Mutating a nanobody against the protein component of ribonuclease P

The starting design is a 118-residue nanobody set against the ribonuclease P protein component from Bryobacterales, possibly one domain of it. Every structure and outcome here is a computed prediction, and none comes from an assay.

Target: MAGFPKSARILQSKDFRKVYDGGVRFSGPFFAAFCLRDPAPNLAHVFAPPRVGFTVTKTMGCAVVRNRMKRRLREALRPRLALLGGGWEIVLNARSRILLAPFAEIEREVEKLFFKCNG

Starting design: EVQLQESGGGLVQAGGSLRLSCAASGSTEYIWRMGWYRQAPGKQREVVAVINRPGEINYVDSVKGRFTISRDNAKNTVYLQMNSLKPEDTAVYYCNVLTFYDGYSDEWGKGTLVTVSS

The predicted pose of the binder on its target:
Amino acid sequence: MAGFPKSARILQSKDFRKVYDGGVRFSGPFFAAFCLRDPAPNLAHVFAPPRVGFTVTKTMGCAVVRNRMKRRLREALRPRLALLGGGWEIVLNARSRILLAPFAEIEREVEKLFFKCNG
Amino acid sequence: EVQLQESGGGLVQAGGSLRLSCAASGSTEYIWRMGWYRQAPGKQREVVAVINRPGEINYVDSVKGRFTISRDNAKNTVYLQMNSLKPEDTAVYYCNVLTFYDGYSDEWGKGTLVTVSS
């Protein structure tokens, strides 16, 4: 199964920093989100598909646990990414509660975030 | 893989109208953006109009008020209504889609010629 594509990811440290420094923070039970949208003209927004970065601090557990946390979050976002407006850059920091949460609850929290982004 | 079929080009007098159509087939569930570009002889290809999946639309300034982009999501088809055509609009018009399946990538139509005579 195709996963969350790399071209739709934020991967470089400078890009994470940009979103942390300039983005609006949203907090939820399964993740914190930092959301930045370039205020550039509408044409740039229409062209620039959304990008998402995923993080988990090392204090949350070993690599296996951290990767599982990221995977659950990515799976909730993947089918919804195409519906997000252009120009959004979003960093999601997963929280440990995501490990045992019913998947439908994770999906609902992602939908809440995207409704706020789409306006 | 997405395939694109353009139609609607032709010869028209200045002030006239044309409607371009572009039907997408194949893996269309991964389309995020559809649009029209054009290339006049001796010039670089330029964007004309785009619409993304959430419905955000934009146009190049030179066609605002004259051209209208629209789509039919059920048919995966994008349209360009071109009114008040000018000789400067003469170009090959290309349909373009941006897909995200294994990364973001562009797919291009073969192009349709629009000629506007004075």

Numbering runs sequentially along each chain, without an antibody scheme. In CDR1, Trp32 lies against a largely nonpolar stretch of the target that includes Pro49, Pro50 and Ala82. The binder's Arg33, Tyr37, Val47 and Val50 gather around target Phe47. CDR2 reaches the target's loop at Leu84 to Gly86, while CDR3 extends to its Ser7 and Ala8.

Each trial mutates the parent sequence, meaning the best design so far. Mutated residues always belong to the binder, and the partners named for them belong to the target.

Trial 1. V50N and I57L alter CDR2, where Val50 packs against target Val46 and Phe47, and Ile57 grazes Val46. Predicted engagement fades sharply, and the parent stays. No reliable pose emerges, but a polar amide plausibly suits those two hydrophobic partners poorly.

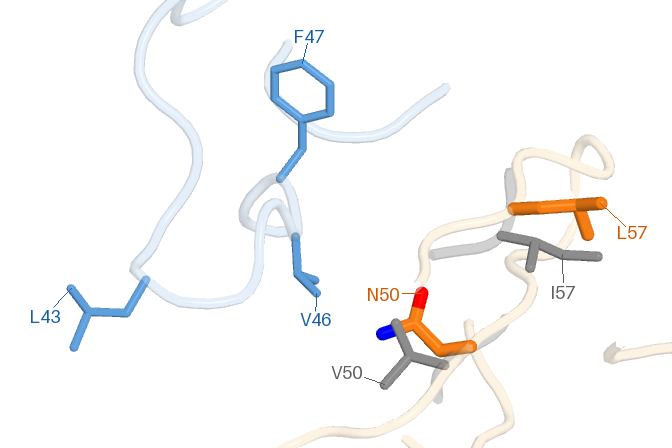
V50N and I57L near target Leu43, Val46 and Phe47, with old side chains gray, new ones orange and target residues blue. These views use one predicted model apiece and draw its polar contacts as dashes; only those that persist from model to model count as bonds in the text.

Trial 2. V50T comes with Y104F in CDR3. Tyr104 rests on target Ser7, Ala8 and Pro49, and hydrogen-bonds to the Pro50 backbone and, through its own backbone, to Ser7. The modelled interface is far worse than the parent's. The pose is uncertain. Threonine brings a hydroxyl to a nonpolar contact and phenylalanine removes a hydrogen-bond donor, so either could be responsible.

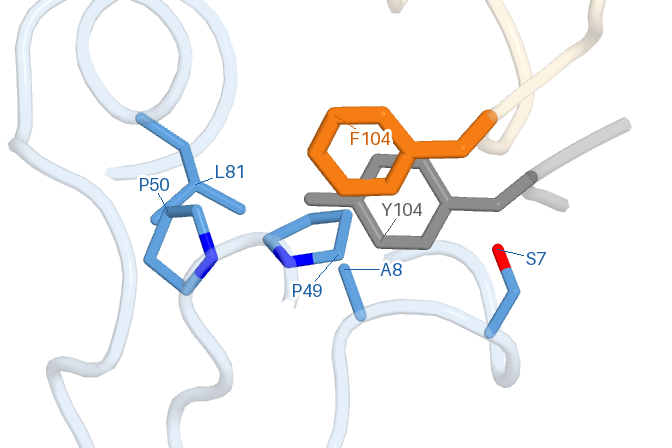
Y104F with target Ser7, Ala8, Pro49, Pro50 and Leu81.

Trial 3. R33E and Y104L replace that tyrosine and the arginine that packs on target Phe47 and bonds to its backbone. Relative to the parent, predicted association weakens greatly. No dependable pose results. Neither new side chain can donate a hydrogen bond, which may be the cost.

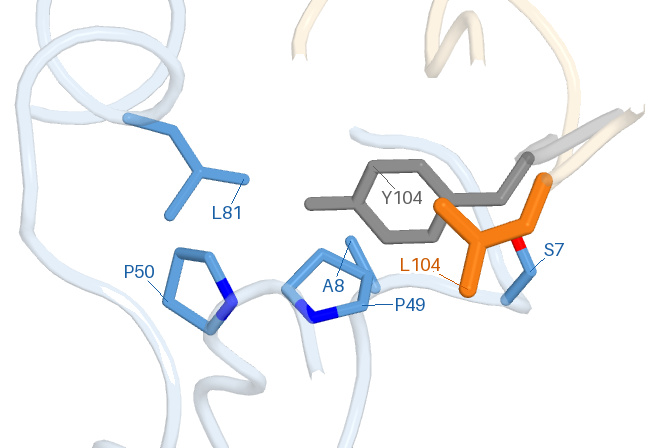
Y104L, overlaid on the parent's pose, near target Ser7, Pro49 and Pro50.

Trial 4. W32I and P54K change two ring-bearing residues. Trp32 touches target Val46, Ala48, Pro49, Pro50, Ala82 and Gly86 and bonds to the Leu84 backbone, while Pro54 rests on Leu84 and Gly85. Engagement likely falls steeply. The model cannot place the variant confidently, but isoleucine presumably replaces neither the indole's broad face nor its NH.

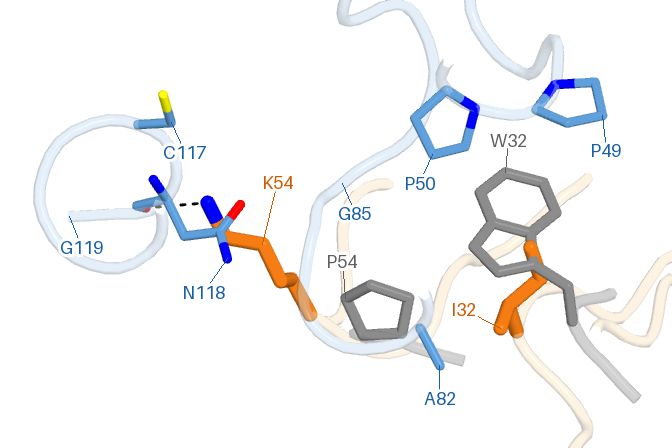
W32I and P54K near target Pro49, Pro50, Ala82 and Gly85.

Trial 5. R33L and I51L put leucine in place of the arginine on target Phe47 and an isoleucine that brushes Val46. The predicted interface is much poorer, with no trustworthy pose. Leucine cannot supply arginine's hydrogen bond, though the change at 51 may also matter.

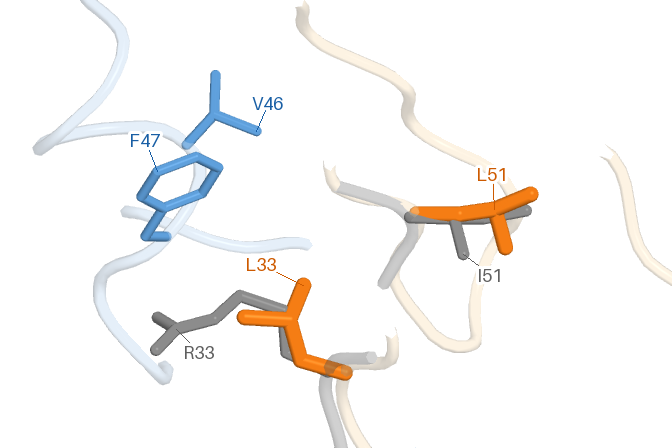
R33L and I51L beside target Val46 and Phe47.

Trial 6. R33Q and Y104W revisit the contacts with target Phe47 and the pocket between Ser7 and Pro50. Predicted association is about unchanged, so the parent is kept. Trp104 retains both hydrogen bonds and adds packing on target Pro50 and Leu81, whereas Gln33 only skims Phe47. The binder's Trp32 and Val50 also lose target Val46, so gains and losses may cancel. Position 104 appears to accept another aromatic donor.

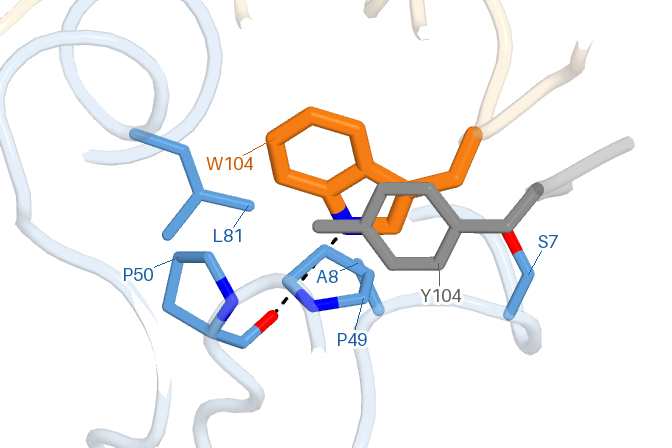
Y104W with target Ser7, Ala8, Pro49, Pro50 and Leu81.

Trial 7. N52V and G103W alter marginal contacts: Asn52 is near target Val46 and Gly86, and Gly103 near Pro5 and Ser7. Modelled engagement drops a long way. The pose is unresolved, and such light contacts do not explain the loss.

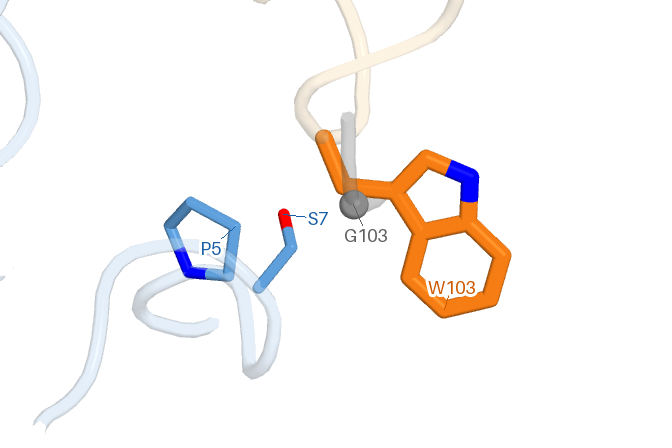
G103W beside target Pro5 and Ser7.

Trial 8. E56D accompanies G103M, again near target Pro5 and Ser7. Glu56 forms a salt bridge with target Arg37 and bonds to the Gly86 backbone. The computed interface falls far below the parent's, without a credible pose. Aspartate keeps the charge but is one carbon shorter, perhaps too short to reach both partners.

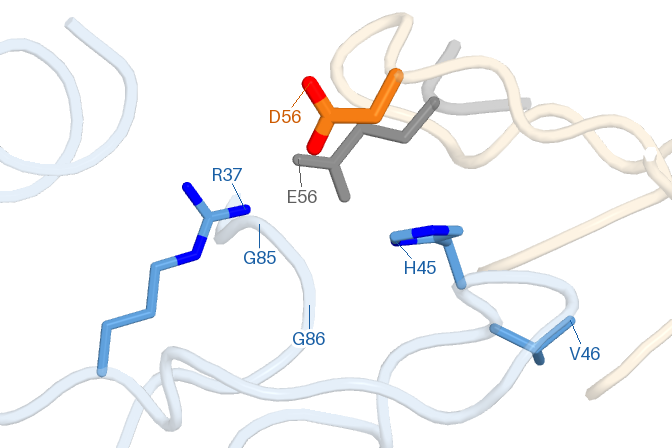
E56D with target Arg37, His45, Val46, Gly85 and Gly86.

Trial 9. R33L and F100Y replace the arginine on target Phe47 and a CDR3 ring that packs on Ala82. Predicted association weakens greatly, and no firm pose is found. R33L has now appeared in two large losses, which casts suspicion on it without isolating it.

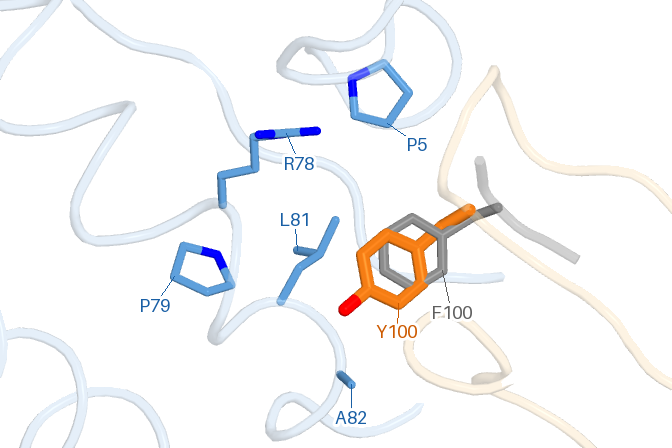
F100Y near target Pro5, Arg78, Leu81 and Ala82.

Trial 10. V50I and Y104F modify the contacts with target Val46 and Phe47 and with the Pro50 backbone. Engagement likely fades, and the parent stands. The pose is again doubtful. The loss is smaller than in trial 2, which differs only at position 50, suggesting that isoleucine suits this hydrophobic spot better than threonine.

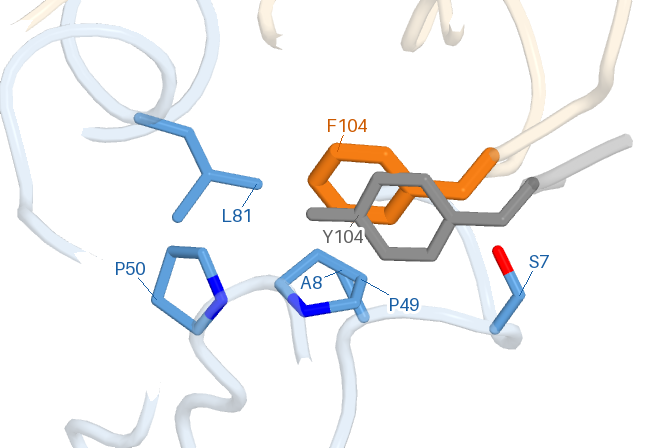
Y104F near target Ser7, Pro49 and Pro50.

Trial 11. P54W and G103D replace the proline on target Leu84 and Gly85 and the glycine near Pro5 and Ser7. The predicted interface is far worse. With no settled pose, we can only infer that the CDR2 turn may prefer a compact, rigid proline, since both of its replacements accompany large losses.

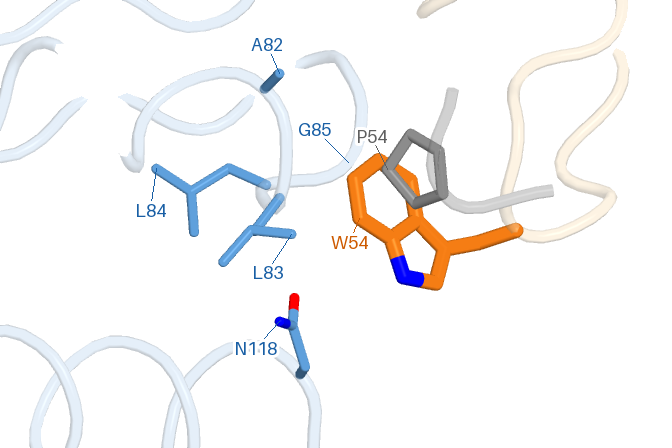
P54W near target Leu83, Leu84 and Gly85.

Trial 12. I51L and R53Y change the residue brushing target Val46 and the arginine lying on Ala82. Modelled association weakens markedly, leaving no reliable pose. I51L also featured in trial 5, but the contacts cannot say which mutation is at fault.

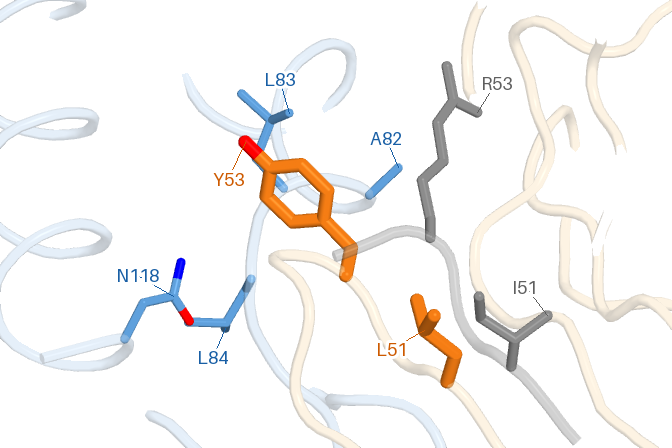
R53Y and I51L with target Ala82, Leu83, Leu84 and Asn118.

Trial 13. N58Q is paired with F100Y. Asn58 touches target Asn42 and Leu43 and bonds to the Asn42 backbone, while Phe100 packs on Ala82. Predicted engagement intensifies, and this variant becomes the parent sequence. Gln58 now lies on target Ala44 and Phe47. Tyr100 packs on target Pro5, Leu81 and Ala82 and bonds to the backbones of Arg78 and Ala82, while the binder's Arg33 shifts its bond to target Val46. The new hydroxyl plausibly anchors the ring to the helix, although both mutations share the credit. Trial 9 shows that F100Y can fare very differently in other company.

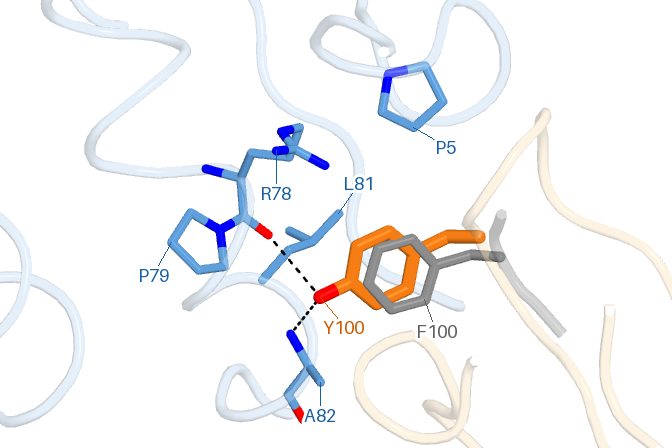
F100Y with target Pro5, Arg78, Pro79, Leu81 and Ala82.

Trial 14. R53F and G103K replace the arginine on target Ala82 and the glycine near Pro5 and Ser7. The computed interface improves on the parent's, and both mutations are carried forward. Phe53 covers target Ala82 and Leu83, where a hydrophobic ring probably fits better than a charged group. Tyrosine accompanied a loss here, though with a different parent and partner mutation. Lys103 makes only glancing contact, but the binder's Tyr101 gains a backbone bond to target Arg78, so either mutation may contribute.

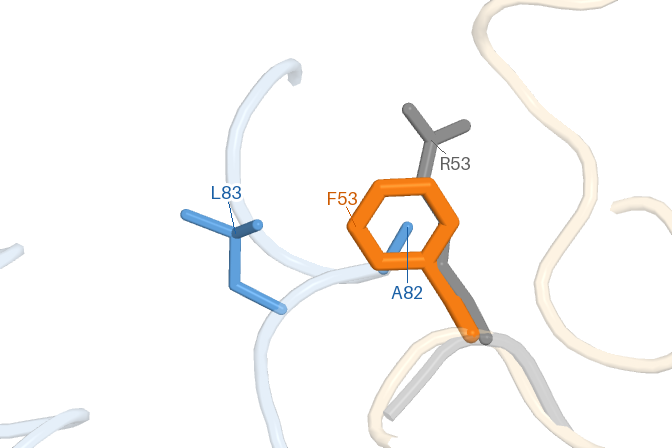
R53F beside target Ala82 and Leu83.

Trial 15. Y100D and D102P replace the tyrosine bonded to target Arg78 and Ala82 and an aspartate that skirts Pro5, Lys6 and Arg78. Predicted association weakens greatly, so the parent remains. No confident placement emerges. Asp100 probably forfeits the ring's packing, and proline may distort CDR3.

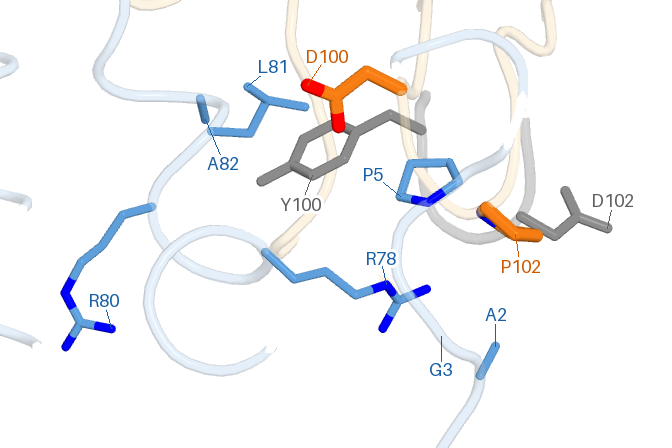
Y100D and D102P, overlaid on the parent's pose, near target Pro5, Arg78, Leu81 and Ala82.

Trial 16. V50Y and N52I change two residues that now both pack on target Val46, with Val50 also on Phe47. Engagement likely falls steeply. Tyr50 keeps both partners, but Ile52 only brushes target Leu84 to Gly86. The binder's Trp32 and Arg33 lose target Val46, including the hydrogen bond. The larger ring may crowd its neighbors away.

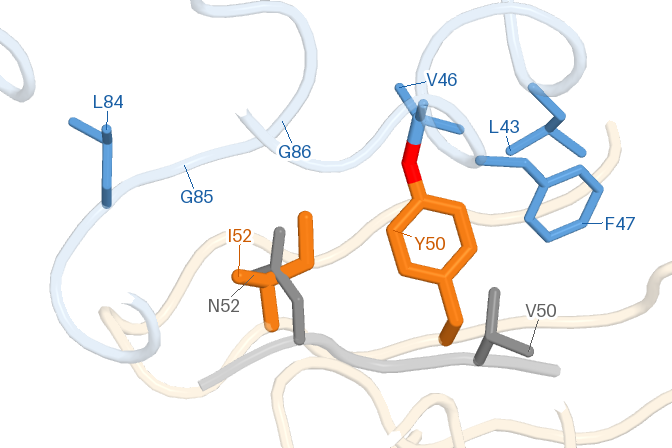
V50Y and N52I near target Val46, Phe47 and Leu84 to Gly86.

Trial 17. W32F and Y100R replace the aromatics that meet on target Ala82 and bond to the backbone nearby. The predicted interface is far worse, with no dependable pose. Phenylalanine lacks the indole NH and arginine lacks an aromatic ring, so both anchors may suffer.

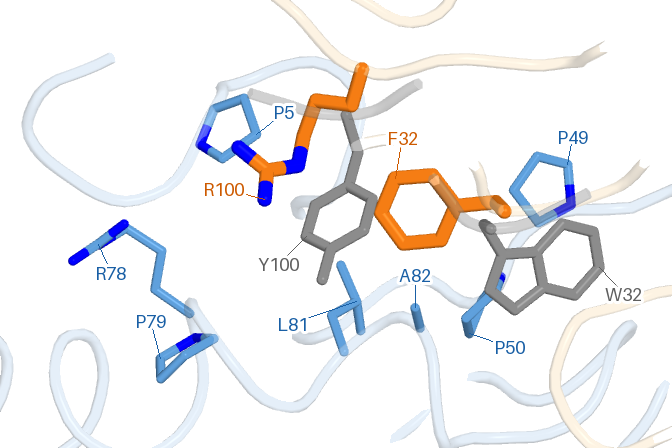
W32F and Y100R near target Pro49, Pro50, Arg78 and Ala82.

The best design overall comes from trial 14 and carries R53F, N58Q, F100Y and G103K. It is predicted to bind far better than the start, with moderate confidence in its interface.

Final design: EVQLQESGGGLVQAGGSLRLSCAASGSTEYIWRMGWYRQAPGKQREVVAVINFPGEIQYVDSVKGRFTISRDNAKNTVYLQMNSLKPEDTAVYYCNVLTYYDKYSDEWGKGTLVTVSS

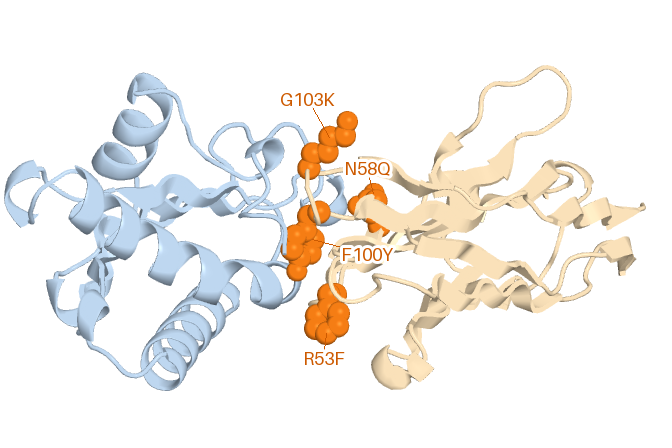
The final complex, with the target pale blue, the binder pale orange and side chains that differ from the start as orange spheres.

What does this target want? The predictions favor aromatics that cover its nonpolar surface while bonding to its backbone: Trp32 by target Pro49 and Leu84, Tyr100 along the helix from Arg78 to Ala82, and tyrosine or perhaps tryptophan at 104 by Pro50. Around target Val46 and Phe47, they favor a small hydrophobic Val50, a hydrogen-bonding Arg33 and Gln58. Phe53 and Pro54 suit target Ala82 to Gly85, and Glu56 has the reach for target Arg37.

The predictions disfavor polar or bulky residues at 50, leucine or glutamate at 33, charged residues at 100, a shorter acid at 56, and losing the donor at 32 or 104. Because mutations always come in pairs, each of these preferences remains an inference.